# Fitting a minibinder to a GntR regulator

This site asks a binder to cover exposed hydrophobic side chains while accommodating the charged and polar groups around them, which are costly to strip of water. The target is the regulatory protein GntR HTH from Actinomycetes, possibly a single domain of it, and the binder is a helical protein of 81 residues.

Target sequence: MLLRIDPTSPTPLFDQLAQAIRGGLAAGEIAPGDRLPAARELAASLGINMHTVLRSYAALRDDGVIHLRRGRGAVVVDAPPGRLEIREAAAQLLAAGRRNGLSLNQIHEALDEGANS

Starting binder: MFEEELKKYLEKHGLDYISIEKVKEFLKNNPEEAKEMKKVAKEFIEEGISLEDLLDLALDLEFDPIEAAASGLVYLEIKNQ

Computed backbone of the complex, before any changes:
Amino acid sequence: MLLRIDPTSPTPLFDQLAQAIRGGLAAGEIAPGDRLPAARELAASLGINMHTVLRSYAALRDDGVIHLRRGRGAVVVDAPPGRLEIREAAAQLLAAGRRNGLSLNQIHEALDEGANS
Amino acid sequence: MFEEELKKYLEKHGLDYISIEKVKEFLKNNPEEAKEMKKVAKEFIEEGISLEDLLDLALDLEFDPIEAAASGLVYLEIKNQ
């Protein structure tokens, strides 16, 4: 697994790392159920602070991409392929909202209404 | 006040052998680590990530318990300013 980060980019390092891991998953280099490198080892190999890795893995967990479990580290969610489908559907919803002049808040309201119908 | 919140978390997880004084010593002796902890804490607070979630993440990633507690103390100091 080859991860690239650019310390000169305006994109924060934690976000770059999270994006690199998502990219590896989309390219099939990282598979559901795979264990990501230990945080200490990844930080050392990339020359970044371990708290940056913490922040990156937090973002991935919040998005449902990984689990974090004591003694097991970071494991890619072992979920059906539909997880990617949901992300694609969300992107399409956001694009449709933009085409129809909806604000992000209006998109959230529409989703809430659909969930409660 | 906010140090009591950290103490309660440590007790809940069997880490009450770690004193707040020891955590403060770690931060004093590791200024570059403390600097990064402050940066990450600000980002977590801005995103609405709770103290408990930060501490659980650090322990799940096998941080040294003192280092995890130090991250929590920094978070609380920033949040309460």
């Amino acid at each position: 697994m080859l991860l690239r980060i650019d310390p000169t980019s305006p994109t924060p390092l934690f976000d770059q790392l999270a994006q690199a891991i998502r990219g590896g998953l989309a390219a099939g280099e990282i598979a559901p159920g795979d264990r990501l490198p230990a945080a200490r080892e990844l930080a050392a190999s990339l020359g970044i602070n371990m708290h940056t890795v913490l922040r990156s893995y937090a973002a991935l967990r919040d998005d449902g991409v990984i689990h974090l479990r004591r003694g097991r580290g970071a494991v890619v969610v072992d979920a059906p392929p539909g997880r990617l489908e949901i992300r694609e559907a969300a992107a399409q919803l956001l694009a449709a909202g933009r085409r129809n002049g909806l604000s992000l808040n209006q998109i959230h309201e529409a989703l809430d209404e659909g969930a409660n119908s | 006040m906010f140090e009591e919140e950290l103490k309660k978390y440590l007790e809940k997880h069997g880490l009450d052998y770690i004193s707040i004084e020891k955590v403060k010593e770690f931060l004093k002796n590791n200024p570059e680590e403390a600097k990064e902890m402050k940066k990450v804490a600000k980002e977590f607070i801005e995103e609405g990530i709770s103290l408990e979630d930060l501490l659980d993440l650090a322990l799940d990633l096998e941080f040294d318990p003192i280092e995890a507690a130090a991250s929590g103390l920094v978070y609380l100091e920033i949040k309460n300013q």

All structures and binding outcomes here are computed, and none is measured. Replacements are always in the binder, and the target's residues are marked as such.

At the start, binder helix 3 lies along target H51, R55 and A58. Helix 4 and the following loop cover target L54 and reach the strand carrying target L68.

## Helices 3 and 4 across the site

Trial 1 puts E36P and E43D into helix 3, and predicted binding is about the same. Proline still touches target N49 but cannot keep the hydrogen bond to target T52, while the shorter acid preserves the salt bridge to target R55. That hydrogen bond seems dispensable. The starting design stays.

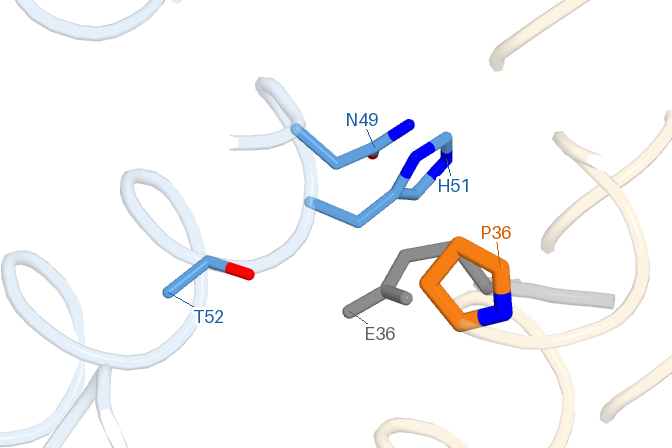
E36P beside target N49, H51 and T52, with the old side chain gray, the new one orange and target residues blue. Here and below, any dashes link polar atoms that lie close in one sampled model; a bond that most other predictions lack is treated as absent in the text.

Trial 2 combines M37R and F44L in helix 3 with L59I in helix 4. Predicted binding is far weaker, with no reliable placement of the binder. Originally M37 rests on target H51, F44 lies against target R55 and A58, and L59 grazes target R70. Adding charge or removing the ring could spoil this packing, but the effects are not separated.

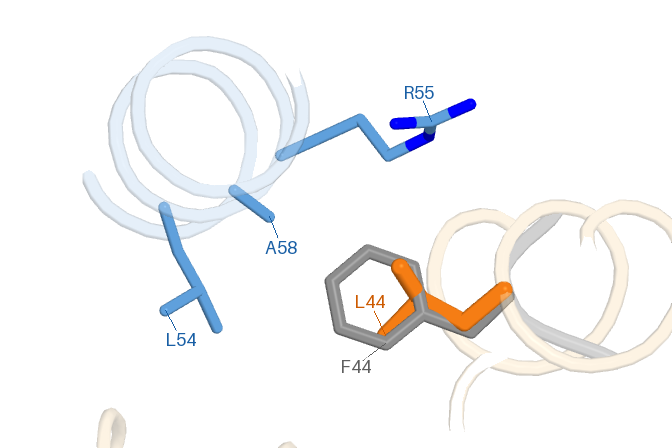
F44L overlaid on the earlier pose, with target L54, R55 and A58.

With L57E in helix 4 and E67A in helix 5, trial 3 gives much weaker predicted binding and an uncertain pose. The original L57 sits among target A58, R61 and L68, and E67 touches target H51. Partly burying a carboxylate at 57 is a plausible cost, though trimming 67 may also matter.

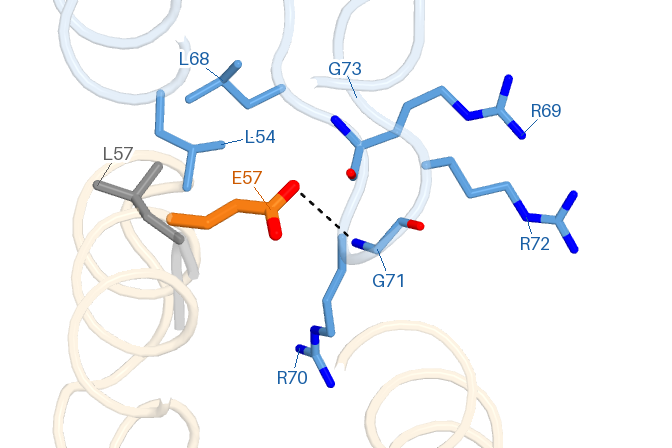
L57E with target L54 and the stretch from L68 to G73.

Trial 4 makes V23I in helix 2 and L51V and D60I in helix 4, and predicted binding is stronger. Positions 23 and 51 have no consistent contact with the target. D60 touches target L68 and pairs with target R70, whereas isoleucine lies against target L68, R69 and R70. Nonpolar coverage may be worth more here than an ion pair. Elsewhere, H13 gains a hydrogen bond to target R70, and D64 a salt bridge to target R40. All three replacements carry forward.

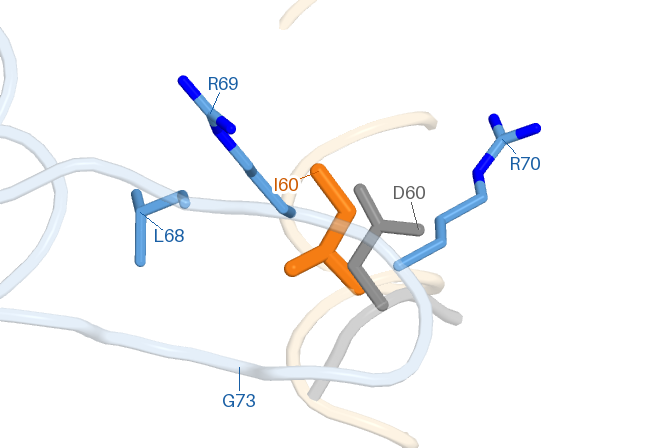
D60I with target L68, R69, R70 and G73.

## The charged rim and the hydrophobic centre

Trial 5 changes three acids in helix 3, with E33K, E43K and E47D. The result is far weaker predicted binding and no dependable pose. In the best design so far, E33 hydrogen-bonds to target H51, and E43 and E47 pair with target R55. Reversing two charges and shortening the third acid probably turns local attraction into repulsion.

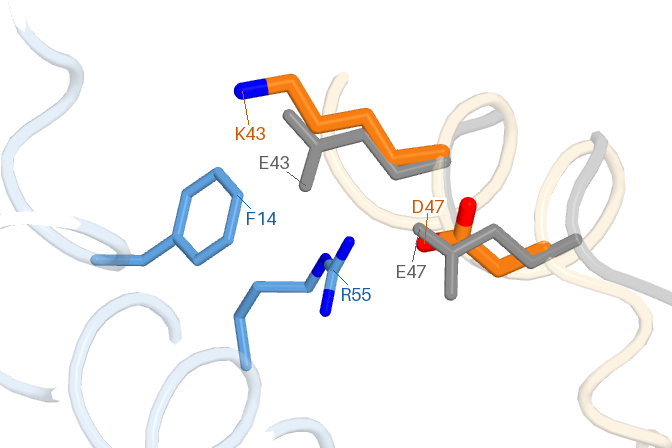
E43K and E47D overlaid on the earlier pose, with target F14 and R55.

In trial 6, E36Q joins the loop replacements I49R and F63I, and predicted binding is weaker. Q36 keeps contact with target N49 but loses target H51. R49 forms a salt bridge to target D62, which isoleucine only grazes, yet also approaches the positive target R55 and R61. F63 covers target M50, H51 and L54, whereas I63 scarcely reaches the last of these. Lost aromatic packing is a likely cost, perhaps compounded by repulsion.

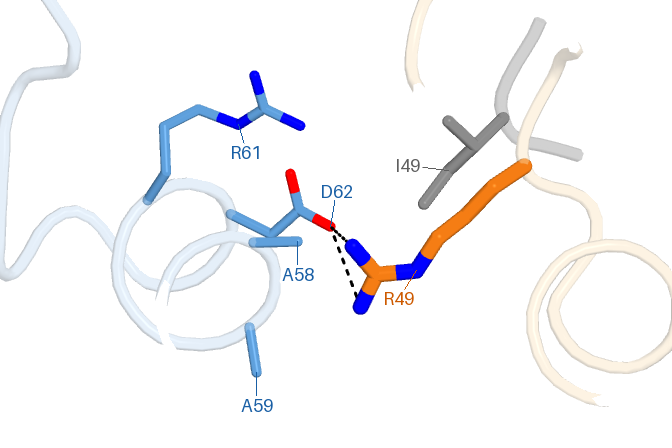
I49R with target A58, A59, R61 and D62.

Trial 7, with F44M, E47A and S71P, makes predicted binding much weaker and leaves the pose unresolved. It removes the ring lying on target L54, R55 and A58, along with an acid paired with target R55. It also puts proline into helix 5, near target H51, where it could distort the backbone. Any of these might be responsible.

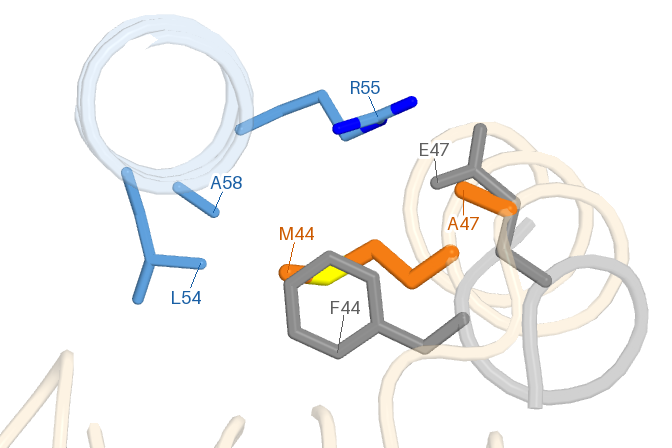
F44M and E47A with target L54, R55 and A58.

Trial 8 combines M37I and S71N with the reversion I60D, and binding is predicted to be weaker. I37 keeps methionine's contact with target H51, and N71 adds a hydrogen bond to it. Aspartate at 60 retains only target L68, and H13 loses its bond to target R70. Read with trial 4, this suggests that isoleucine suits position 60.

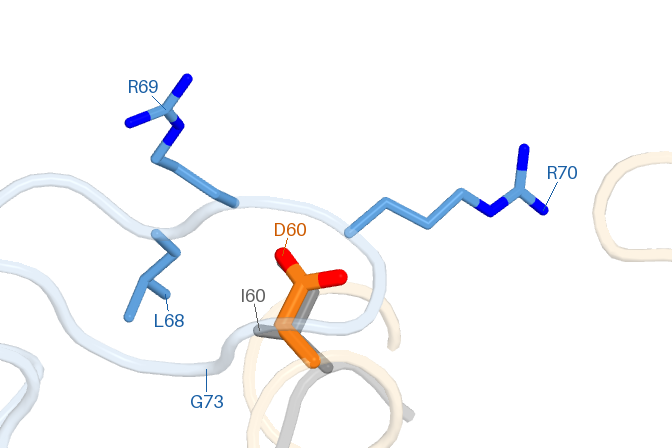
I60D with target L68, R69, R70 and G73.

For trial 9, E36R and E47Y come with D56Y in helix 4. Predicted binding is far weaker, and no trustworthy complex emerges. Tyrosines cannot reproduce the salt bridges from E47 to target R55 and from D56 to target R70. Arginine may also crowd target N49 and H51, where E36 rests.

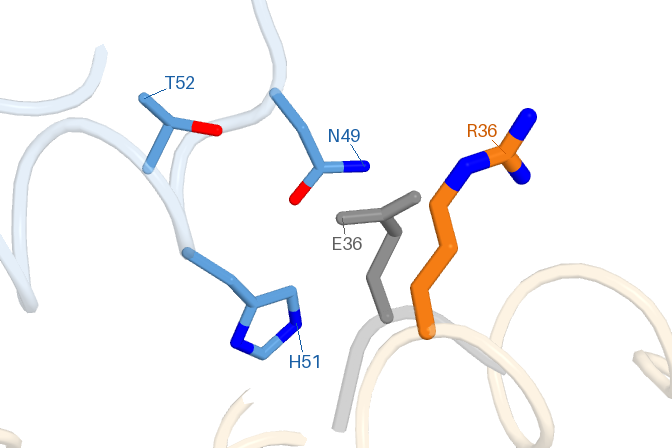
E36R overlaid on the earlier pose, with target N49, H51 and T52.

Trial 10 places L57K and L61K in helix 4, giving much weaker predicted binding without a settled pose. L57 normally contacts target R61 and L68, and L61 nestles among target A39, L54 and Y57. Lysines would presumably put one positive charge beside an arginine and bury another in the hydrophobic centre.

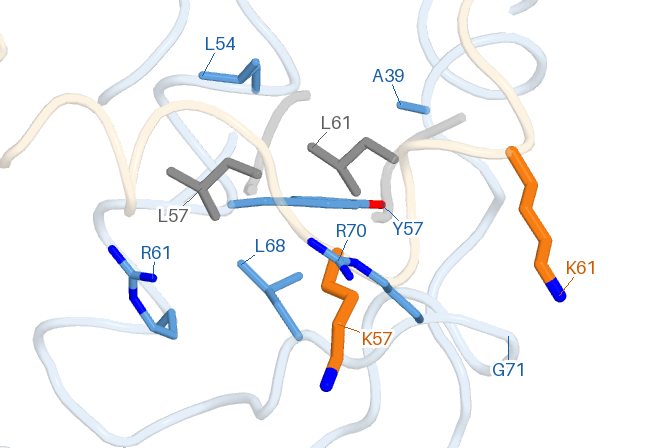
L61K and L57K overlaid on the earlier pose, with target A39, L54, Y57, R61 and L68.

Trial 11 brings together E43S and two loop replacements, I49K and D64K. Predicted binding is far stronger, and all three are kept. S43 and K64 give up salt bridges to target R55 and R40 respectively, while K49 gains one to target D62 despite lying near target R61. V40 now touches target R55, I60 reaches target G73, and E36 hydrogen-bonds to target N49. The new pairing and closer fit may outweigh the losses. Arginine makes the same bridge in trial 6, however, so that bridge alone does not guarantee a gain.

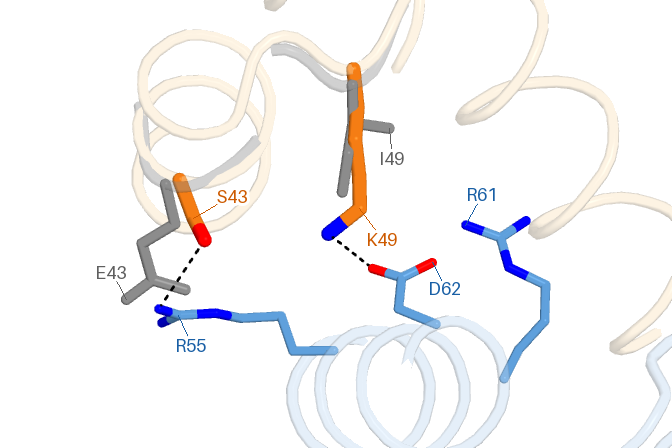
I49K and E43S with target R55, R61 and D62.

## Helix 4 over target L54

Trial 12 tries E36L, L61Y and K64E, and predicted binding becomes far weaker, with the binder's position undetermined. Leucine cannot make E36's hydrogen bond to target N49, and tyrosine may be too bulky for L61's niche among target A39, L54 and Y57. K64 only skims target R40, and earlier designs tolerate an acid there, so K64E is a less likely cause.

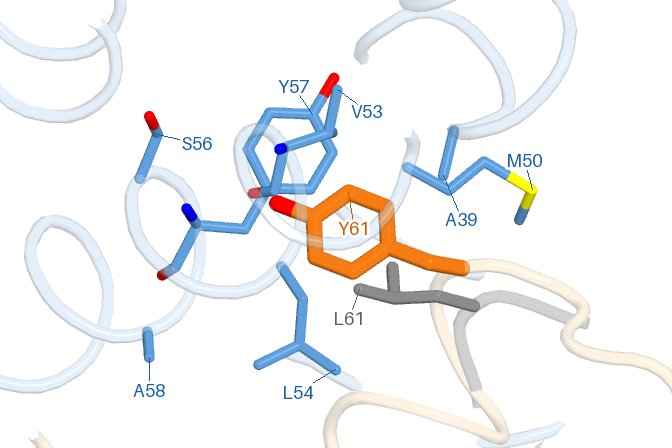
L61Y overlaid on the earlier pose, with target A39, M50, L54 and Y57.

After D53E, L57T and S71L in trial 13, predicted binding is essentially unchanged. The longer acid in helix 4 keeps the salt bridge to target R61. T57 holds target L54 but loses target R61 and L68, while L71 makes fuller contact with target H51 than serine does. Gains and losses may cancel, and none of the three is retained.

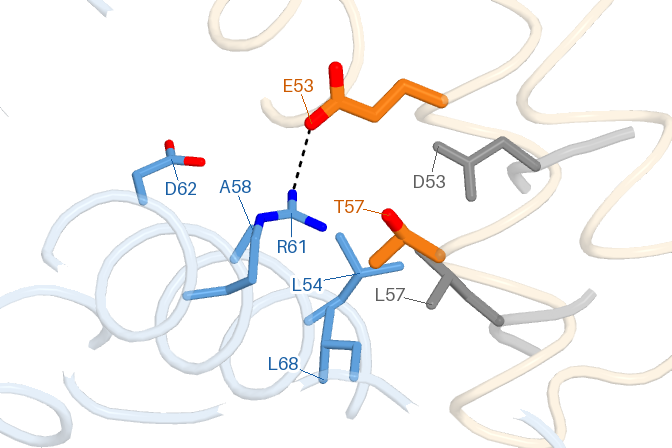
L57T and D53E with target L54, A58, R61, D62 and L68.

Trial 14 pairs L57T with the loop replacement I18V, and predicted binding is stronger. Both carry forward. Position 18 makes no lasting target contact, and T57 keeps target L54 and L68 while releasing target R61. Nearby, E62 gains a salt bridge to target R35 and touches target A38, and F63 takes over from L61 in packing against target A39. The smaller threonine may let this loop settle, although trial 13 shows that L57T does not bring a gain in every combination.

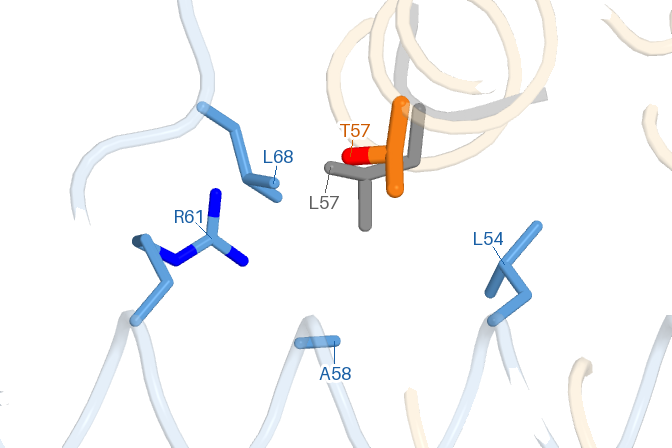
L57T with target L54, A58, R61 and L68.

## Around the contact face

Trial 15 introduces E11K in helix 1 and F26K in helix 2, leaving predicted binding about level. Neither position engages the target consistently, before or after, which probably explains the indifference. S43 gains contact with target R55, but the best design so far stands.

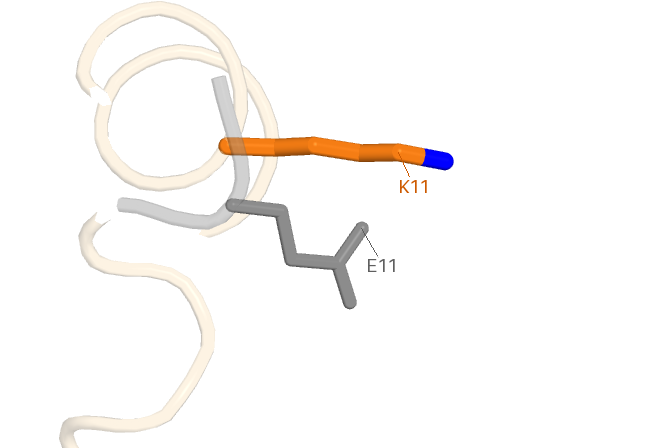
E11K, with no target residue close enough to draw.

Trial 16 combines E11K, the loop replacement D16G and D56E, and predicted binding is much the same. None of the old or new side chains holds a stable target contact, since D56 has by now lost its pairing with target R70. These replacements are not kept.

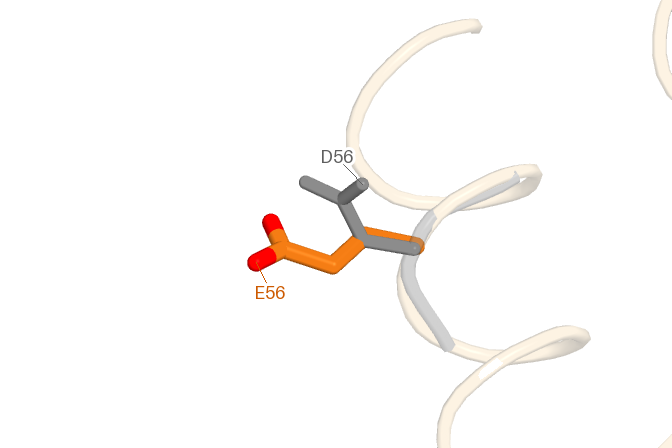
D56E, with no target residue close enough to draw.

## The whole interface

The best design overall comes from trial 14 and carries I18V, V23I, E43S, I49K, L51V, L57T, D60I and D64K. Its interface is modelled with confidence, and its predicted binding is far stronger than the starting design's.

Final binder: MFEEELKKYLEKHGLDYVSIEKIKEFLKNNPEEAKEMKKVAKSFIEEGKSVEDLLDTALILEFKPIEAAASGLVYLEIKNQ

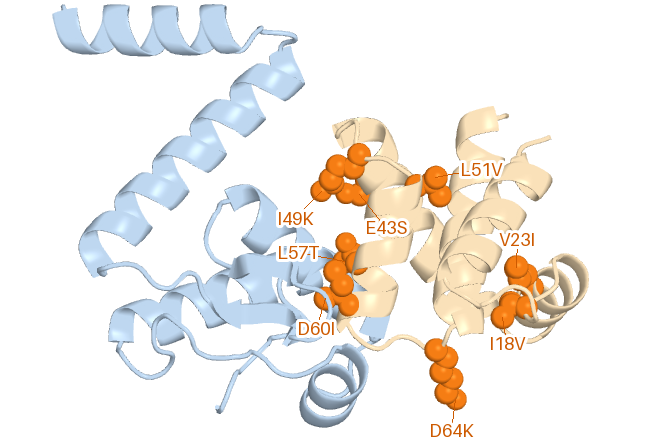
The final complex, with the target pale blue, the binder pale orange and side chains that differ from the start as orange spheres.

The predictions favor a hydrophobic centre around target L54, with phenylalanines at binder positions 44 and 63 and leucine at 61, whose backbone also hydrogen-bonds to that of target A39. Beside it, they favor isoleucine over aspartate at 60, against target L68 and R69, and an uncharged threonine or leucine at 57. E33, E36, M37 and V40 enclose target H51.

At the rim, the favored charges match local partners: lysine at 49 for target D62, an acid at 53 for target R61, and glutamates at 62 and 67 for target R35 and R40. Acids at 43 and 64 appear expendable.

The predictions disfavor combinations that put charge at 57, place lysine or tyrosine at 61, remove either central phenylalanine, or reverse several charges on helix 3. Because every trial changes several residues, these single-position preferences remain inferences.